Biochemist: What makes this site hard to bind? It offers a small, greasy strand surface broken up by polar side chains, beside loops that carry charge and expose backbone. A binder has to cover the greasy part without leaving the polar groups unpaired. The target is a DUF6894 family protein from Rhizobium, and the starting binder is a nanobody.

Target sequence: MPKFYLHIVYADRIVPDLEGISFTDLEEAKQEARDSLPDLVAQALLSRRPDIPLAINICNANGDAVASVATDAAIPQLSPAAPPASGGGPGNGR
Starting nanobody: QVQLVESGGGSVQAGGSLRLSCAASGYTSSIQVIAWFRQAPGKGDERVAVINIVSGYTNYADSVKGRFTISQDNAKNTVYLQMNSLKPEDTALYYCASMSVLGGNYGYSNWGQGTQVTVSS

A model of the two together, with the target as the first chain:
Amino acid sequence: MPKFYLHIVYADRIVPDLEGISFTDLEEAKQEARDSLPDLVAQALLSRRPDIPLAINICNANGDAVASVATDAAIPQLSPAAPPASGGGPGNGR
Amino acid sequence: QVQLVESGGGSVQAGGSLRLSCAASGYTSSIQVIAWFRQAPGKGDERVAVINIVSGYTNYADSVKGRFTISQDNAKNTVYLQMNSLKPEDTALYYCASMSVLGGNYGYSNWGQGTQVTVSS
Repeated sequence: MPKFYLHIVYADRIVPDLEGISFTDLEEAKQEARDSLPDLVAQALLSRRPDIPLAINICNANGDAVASVATDAAIPQLSPAAPPASGGGPGNGR
Repeated sequence: QVQLVESGGGSVQAGGSLRLSCAASGYTSSIQVIAWFRQAPGKGDERVAVINIVSGYTNYADSVKGRFTISQDNAKNTVYLQMNSLKPEDTALYYCASMSVLGGNYGYSNWGQGTQVTVSS
């Protein structure tokens, strides 16, 4: 199973995934990125962190960027006042 | 391992337009983000525009929002900054920088030399 690295990208820095995760294919890696972004945004808003990530960028073992899941693509058109959960996970991969 | 070269700077009258280019070479497939910065005389650096070159997502400083547009041409490994409605306060050295996951630096680790933009009133 190929290994992918799911890096969290901010405007001023990258929080790297140094270990990587084995997936069946790239589409599963993209789905994991979609599933992770709502939680990252919720934690930033709830802990009053100043930074919302721009995206998760997915790299292969060579460090090549092969895909990206943007934060606004992974989260439904939610009010900026709160990170509510609509039933069934509307924040990603609907 | 990544080199960035800017071009397109010059002098223009207020209200005019310029387009800057940031050409990347080397291991360009590792680049995650390219941003344009500027440094005006007597001021610190300002990040004016950011593009996630993988997703195409962009972000702008309030000072340039609506006037500047960052874009990319993946075939040429080049990022552009279209600057419209230029003001004298836009006068600065403009330079691009990139973030990648190589080399252990997870901020802006590769910097161009810059291109001067001068806007006369």

Structural biologist: Residue numbers simply count along each chain, so they are not standard antibody numbers. Nothing here comes from the bench: the structures are computed, and each effect is judged by how a structure prediction model scores the interface.

Biochemist: The first round pairs V33A in CDR1 with V54I in CDR2. What do those valines do?

Structural biologist: V33 only grazes the target's V9, while V54 nestles against N57, A65, A67 and S68. The pair is predicted to impair binding, so the start remains the current lead. A33 loses its touch on V9, and I54 keeps the alanines and S68 but not N57. Isoleucine's extra bulk may fit this small-residue surface less well, though the pair doesn't separate the two effects.

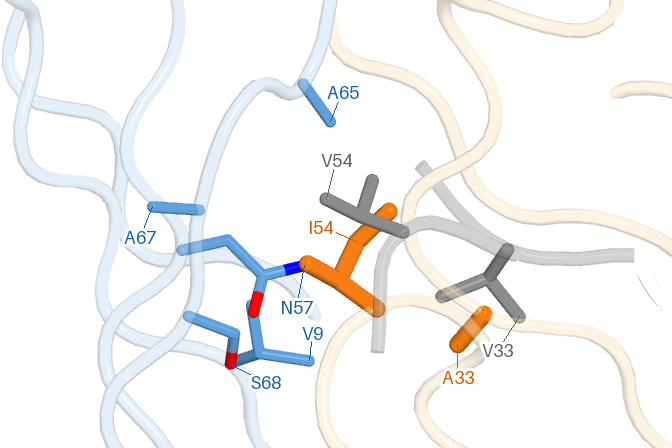
V33A and V54I near the target's V9, N57, A65, A67 and S68, with old side chains gray, new ones orange and target residues blue. Throughout, dashed lines are the polar contacts of just the one model drawn; the text goes by what most predictions agree on, which may be fewer bonds.

Biochemist: Next, Q32V in CDR1 comes with Y57G in CDR2.

Structural biologist: In the lead, Q32 rests on the target's I14 and hydrogen-bonds to its N57, while the binder's Y57 covers L54. Together the swaps are predicted to be harmful, and the lead stands. The model gives no trustworthy placement for either new residue. Glycine has no side chain with which to cover L54, which may be part of the cost.

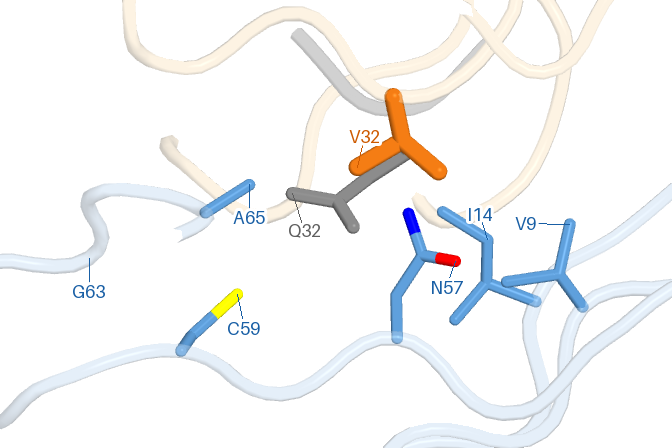
Q32V beside the target's V9, I14, N57, C59, G63 and A65.

Biochemist: Then a single swap in CDR3: Y106K.

Structural biologist: Y106 lies over the target's I14 and P16, and its backbone pairs with the backbone of I14. With lysine there, the modelled interface deteriorates badly, and the lead is unchanged. K106 has no reliable position. A charged, flexible chain is probably a poor stand-in for an aromatic ring on this greasy patch.

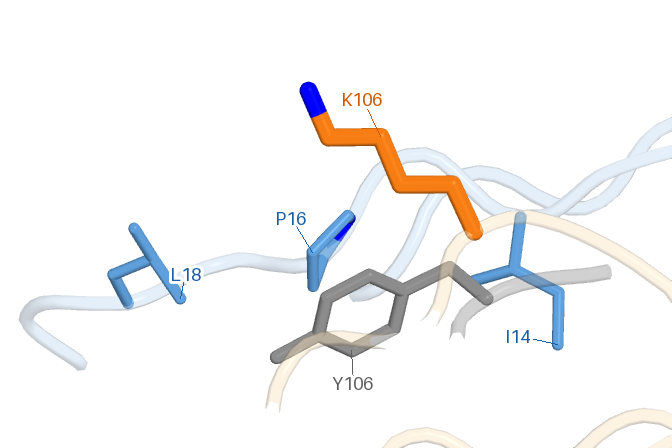
Y106K beside the target's I14, P16 and L18.

Biochemist: What about Q32S together with V101Y, the latter in CDR3?

Structural biologist: Q32 has the I14 and N57 contacts already described, and V101 sits against the target's H7 and I14. The double variant is expected to be a much weaker binder and is not carried forward. Neither new side chain can be placed with confidence. Tyrosine is far larger than valine and may crowd the spot, but serine changes at the same time.

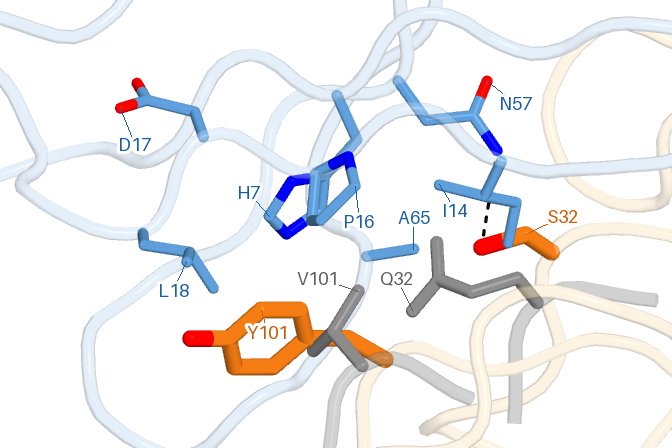
Q32S and V101Y near the target's H7, I14, P16, D17, L18, N57 and A65.

Biochemist: The next round has three swaps: S29F and S30H in CDR1, and Y108H in CDR3.

Structural biologist: S29 hydrogen-bonds to the target's D64 and pairs backbone to backbone with A65. S30 just brushes G63. Y108 lies against A11 and D12, and its side chain hydrogen-bonds to A11's backbone. The trio is predicted to be strongly deleterious, so the lead holds. No new contact can be trusted. Phenylalanine can't replace serine's side-chain hydrogen bond to acidic D64, a plausible share of the loss.

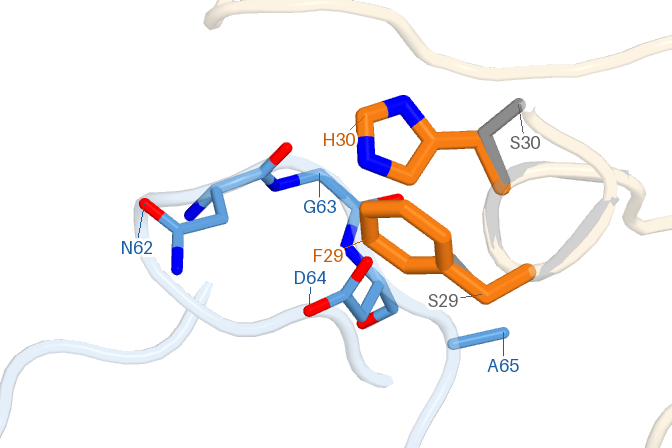
S29F and S30H, laid onto the earlier design's pose, near the target's N62, G63, D64 and A65.

Biochemist: Now Y27N in CDR1 with V101T in CDR3.

Structural biologist: Y27's side chain hydrogen-bonds to the backbone of the target's N62 and to D64, and V101 touches H7 and I14. This pair is predicted to impair binding, and the lead stays put. N27 makes no lasting contact, perhaps because asparagine is shorter than tyrosine. T101 keeps H7 but loses I14. The binder's N52 gains a hydrogen bond to S68, evidently not enough to compensate.

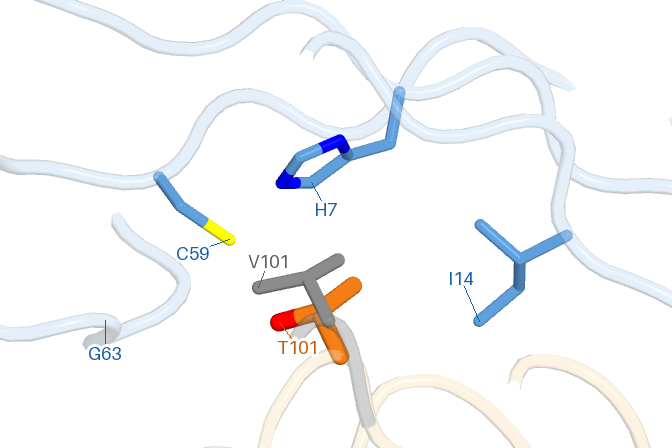
V101T near the target's H7, I14, C59 and G63.

Biochemist: And M99Q with Y106V, both in CDR3?

Structural biologist: M99 fits against the target's D12, R13 and I14, next to Y106 on I14 and P16. The modelled interface deteriorates sharply, leaving the lead as it was. Neither replacement settles into a dependable pose. Valine covers much less surface than tyrosine, and glutamine is more polar than methionine. Either could contribute.

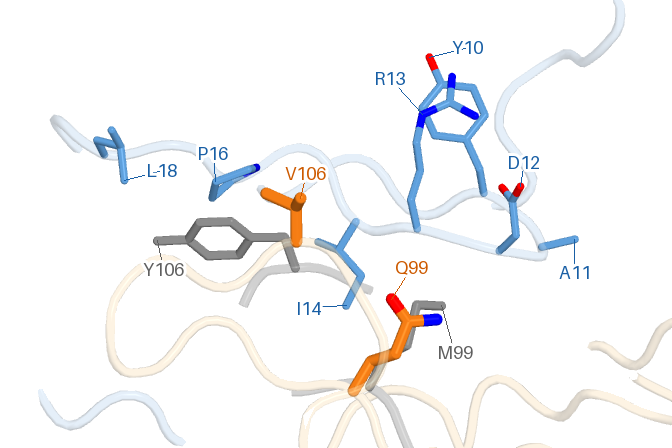
M99Q and Y106V near the target's Y10, A11, D12, R13, I14, P16 and L18.

Biochemist: Next comes S100D alone, also in CDR3. S100 seems to do little.

Structural biologist: It only skims the target's I14. Even so, the swap is predicted to be beneficial, and S100D becomes the current lead. D100 touches I14 as lightly as serine did, while neighbouring V101 picks up a contact with G63. The contacts don't really explain the gain.

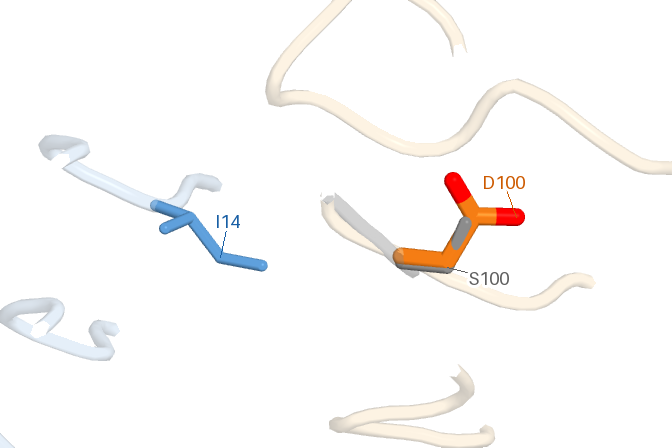
S100D beside the target's I14.

Biochemist: On that lead, Q32L is combined with Y57N.

Structural biologist: The old residues still do their earlier jobs: Q32 on the target's I14 and N57, Y57 on L54. The combination is expected to be a weaker binder, so S100D remains the lead. L32 rests on I14 and N57, but the new asparagine only skims A70 and D72. N52 gains a hydrogen bond to S68, yet V54 loses N57 and A65, and V101 loses G63. That thinner packing is the likelier reason.

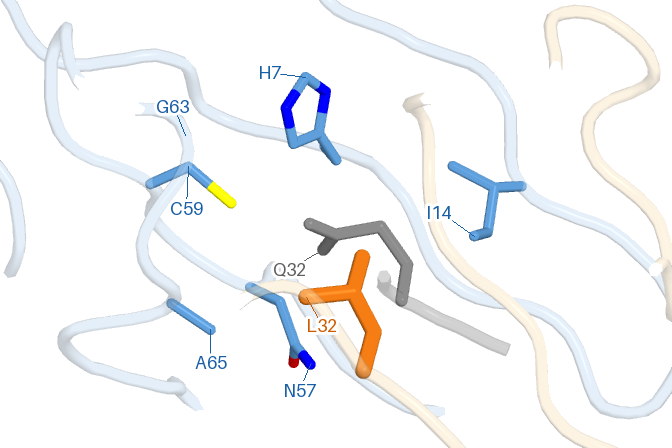
Q32L near the target's H7, I14, N57, C59, G63 and A65.

Biochemist: Y57N returns, this time with S55G, also in CDR2.

Structural biologist: S55 barely reaches the target's S68, and Y57 again covers L54. Here the pair is predicted to improve binding by a large margin, and it joins S100D in the new lead. The side chain of the binder's N57 now hydrogen-bonds to L54's backbone, N52 bonds to S68, and R47 in the framework reaches D12. Some contacts go: S29 loses its packing on D64 and its backbone pairing with A65, and V101 loses G63. A small polar side chain may suit the exposed strand backbone, but Y57N also sits in a losing pair, so its partners matter.

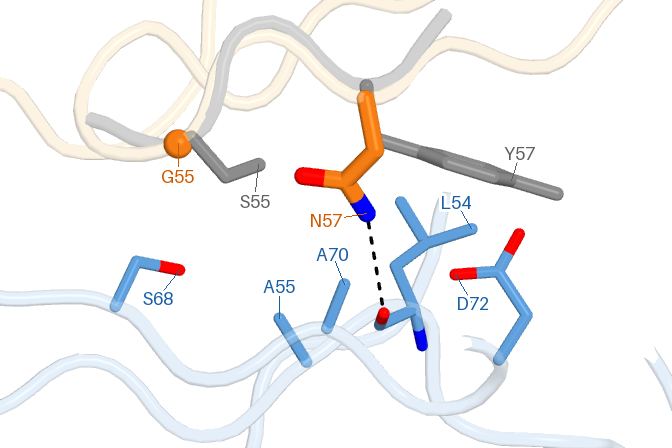
S55G and Y57N near the target's L54, A55, S68, A70 and D72.

Biochemist: From there, V54G in CDR2 and Y106W in CDR3.

Structural biologist: V54 covers the target's N57, A65, A67 and S68, and Y106 holds I14 and P16. The double swap is predicted to be severely harmful, and the lead is kept. G54 has no steady contact, W106 lands on A65 and A67, and the whole binder sits differently. Glycine gives up valine's greasy cover, and tryptophan, though aromatic, doesn't keep tyrosine's place in this pair.

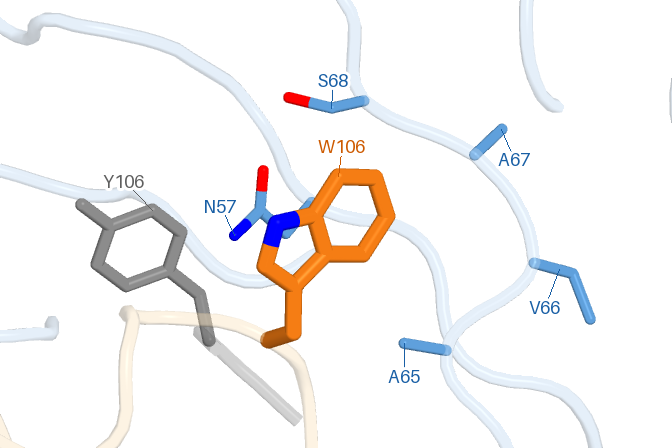
Y106W near the target's N57, A65, V66, A67 and S68, with the old binder laid onto the new pose.

Biochemist: Another pair: N52G in CDR2 and Y106L in CDR3.

Structural biologist: N52 hydrogen-bonds to the target's N57 and S68, and Y106 is on I14 and P16 as before. The modelled interface deteriorates greatly, so nothing is carried forward. Neither new residue has a believable position. Glycine has no side chain to make N52's hydrogen bonds, and leucine lacks the aromatic ring. The two costs can't be told apart.

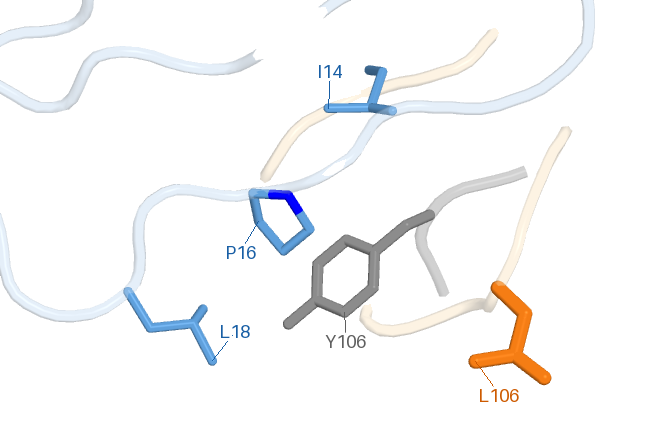
Y106L, laid onto the earlier design's pose, near the target's I14, P16 and L18.

Biochemist: What does M99W do on its own?

Structural biologist: M99 lies along the target's D12, R13 and I14. Replacing it is predicted to be highly deleterious, and the lead survives. W99 can't be placed reliably. More greasy surface evidently doesn't help here, and tryptophan's bulk may simply be too much for the space methionine fills.

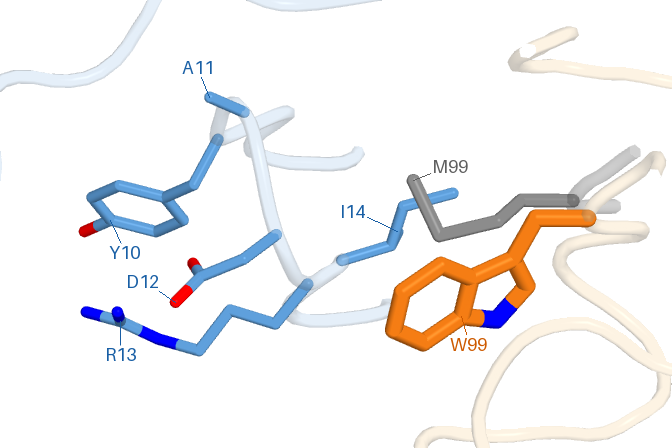
M99W near the target's Y10, A11, D12, R13 and I14.

Biochemist: G104Y, further along CDR3?

Structural biologist: G104 has no steady contact with the target. The swap is predicted to be neutral, and the lead doesn't change. Y104 finds no lasting contact either, which fits a position facing away from the interface.

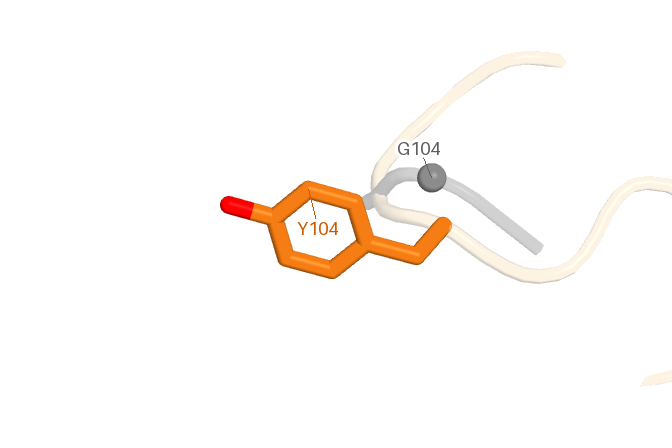
G104Y, with no target residue close enough to be drawn.

Biochemist: Then S29G, N52F and Y106N together.

Structural biologist: S29 hydrogen-bonds to the target's D64, N52 to N57 and S68, and Y106 covers I14 and P16. The triple variant is expected to be a far weaker binder and is dropped. None of the three is placed with confidence. Glycine and phenylalanine both lack the polar side chains they replace, but the round can't rank the losses.

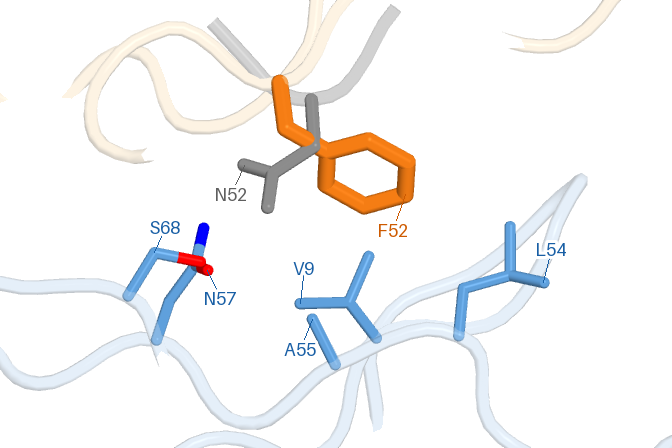
N52F near the target's V9, L54, A55, N57 and S68.

Biochemist: V33A comes back, now by itself.

Structural biologist: V33 grazes the target's V9 and little else. The swap is predicted to be harmless, with no clear change either way, and the lead stays. A33 loses even that light touch, so it probably carries little of the interface. This also hints that V54I is the costlier half of the opening pair, though the background differs.

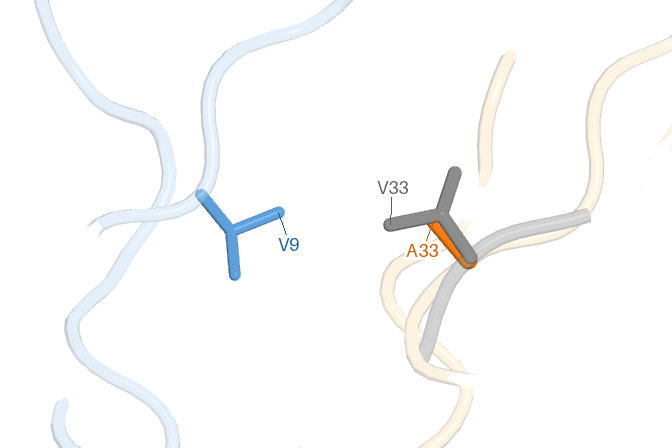
V33A beside the target's V9.

Biochemist: Three CDR1 swaps follow: Y27R, Q32L and V33A.

Structural biologist: In this lead, Y27 only skims the target's N62 and D64, Q32 keeps I14 and N57, and V33 grazes V9. The trio is predicted to be helpful, and all three swaps enter the new lead. R27 forms a salt bridge with D64, and its side chain hydrogen-bonds to N62's backbone. L32 lies against H7, V9 and I14, A33 still brushes V9, and S29 regains its contacts with D64 and A65. Opposite charges at D64 and greasy cover at I14 are plausible reasons, but the trio doesn't separate them.

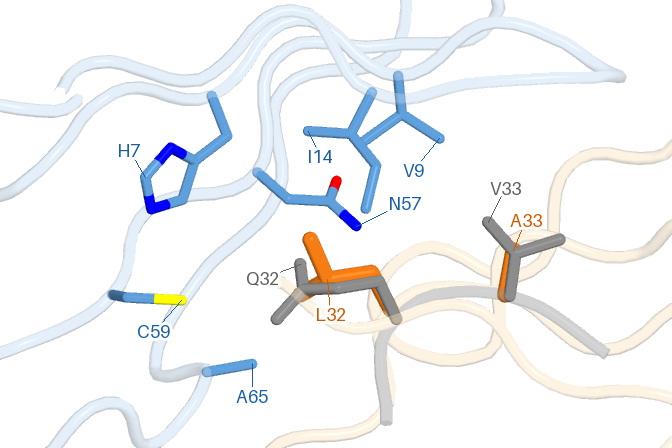
Q32L and V33A near the target's H7, V9, I14, N57, C59 and A65.

Biochemist: On this lead, R27Y, L32N and N52D.

Structural biologist: They replace the R27 and L32 contacts just described, plus N52's hydrogen bonds to the target's N57 and S68. Binding is predicted to be heavily impaired, so the lead is retained. Y27 has no steady contact. N32 sits on I14, its side chain hydrogen-bonding to that residue's backbone, and D52 moves to P16 and L18 as the whole pose shifts. Losing the charge pairing with D64 may contribute.

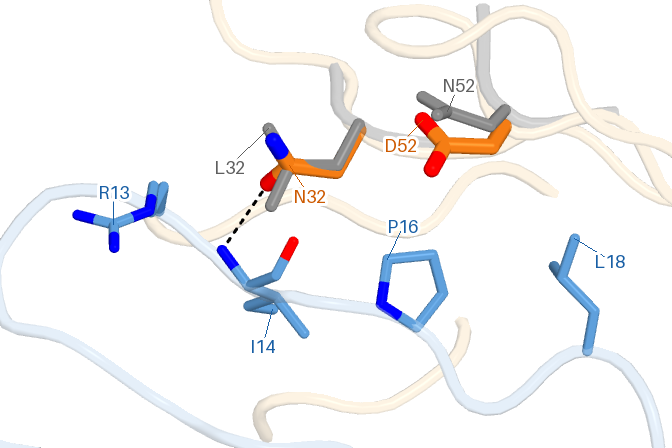
L32N and N52D near the target's R13, I14, P16 and L18, with the old binder laid onto the new pose.

Biochemist: And N52F, N57Y and D100S?

Structural biologist: N52 bonds to the target's N57 and S68. The binder's N57 bonds to L54's backbone and rests on A70, and D100 skims I14. This trio is predicted to be very harmful, and the lead stands. No new side chain has a dependable pose. Phenylalanine can't make N52's side-chain hydrogen bonds, one likely factor among three changes.

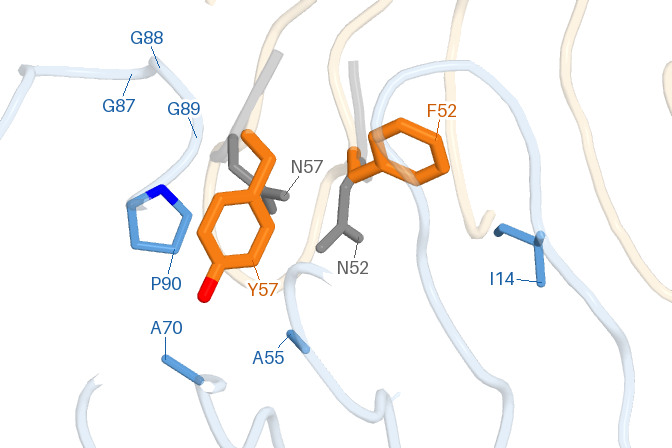
N52F and N57Y near the target's I14, A55, A70, G87, G88, G89 and P90.

Biochemist: So which design finishes as the overall best?

Structural biologist: The one carrying Y27R, Q32L, V33A, S55G, Y57N and S100D. It is predicted to bind much more strongly than the start, though whether it binds at all is unknown.

Final nanobody: QVQLVESGGGSVQAGGSLRLSCAASGRTSSILAIAWFRQAPGKGDERVAVINIVGGNTNYADSVKGRFTISQDNAKNTVYLQMNSLKPEDTALYYCASMDVLGGNYGYSNWGQGTQVTVSS

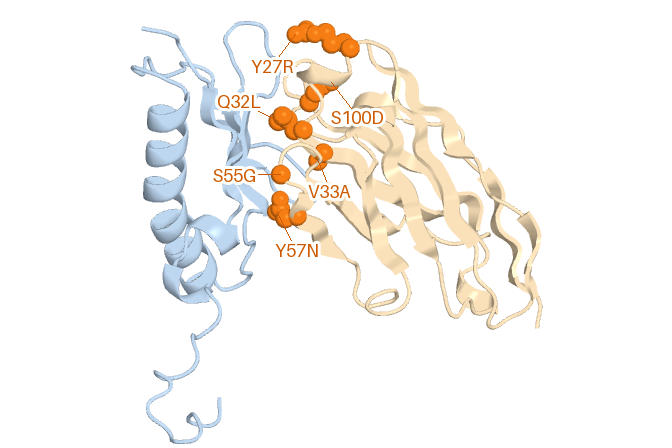
The whole final complex, with the target pale blue, the binder pale orange and the side chains that differ from the start as orange spheres.

Biochemist: What, then, does this target want from a binder?

Structural biologist: The predictions favor an aromatic anchor at Y106, over the target's I14 and P16. Lysine alone is very costly there, and valine, leucine, tryptophan and asparagine all appear in heavily losing combinations. M99 is best left as methionine: tryptophan alone fails badly, and glutamine does so alongside another swap.

Biochemist: And the polar positions?

Structural biologist: N52 seems to need its asparagine side chain for the target's N57 and S68, since glycine, phenylalanine and aspartate all sit in losing sets. Near D64, the predictions favor arginine at 27 and a small polar serine at 29. At 57, asparagine can reach L54's backbone, but it appears in both a losing and a winning pair. Aspartate at 100 helps on its own, for reasons the contacts don't show.

Biochemist: Where does greasy cover belong?

Structural biologist: At V54 and V101, where valine outlasts every replacement, though always in mixed rounds. Leucine at 32 is promising but depends on its partners. Avoid oversized or charged side chains against I14, and avoid stripping the side chain from V54 or N52. Positions 33 and 104 look tolerant, so they offer little to gain.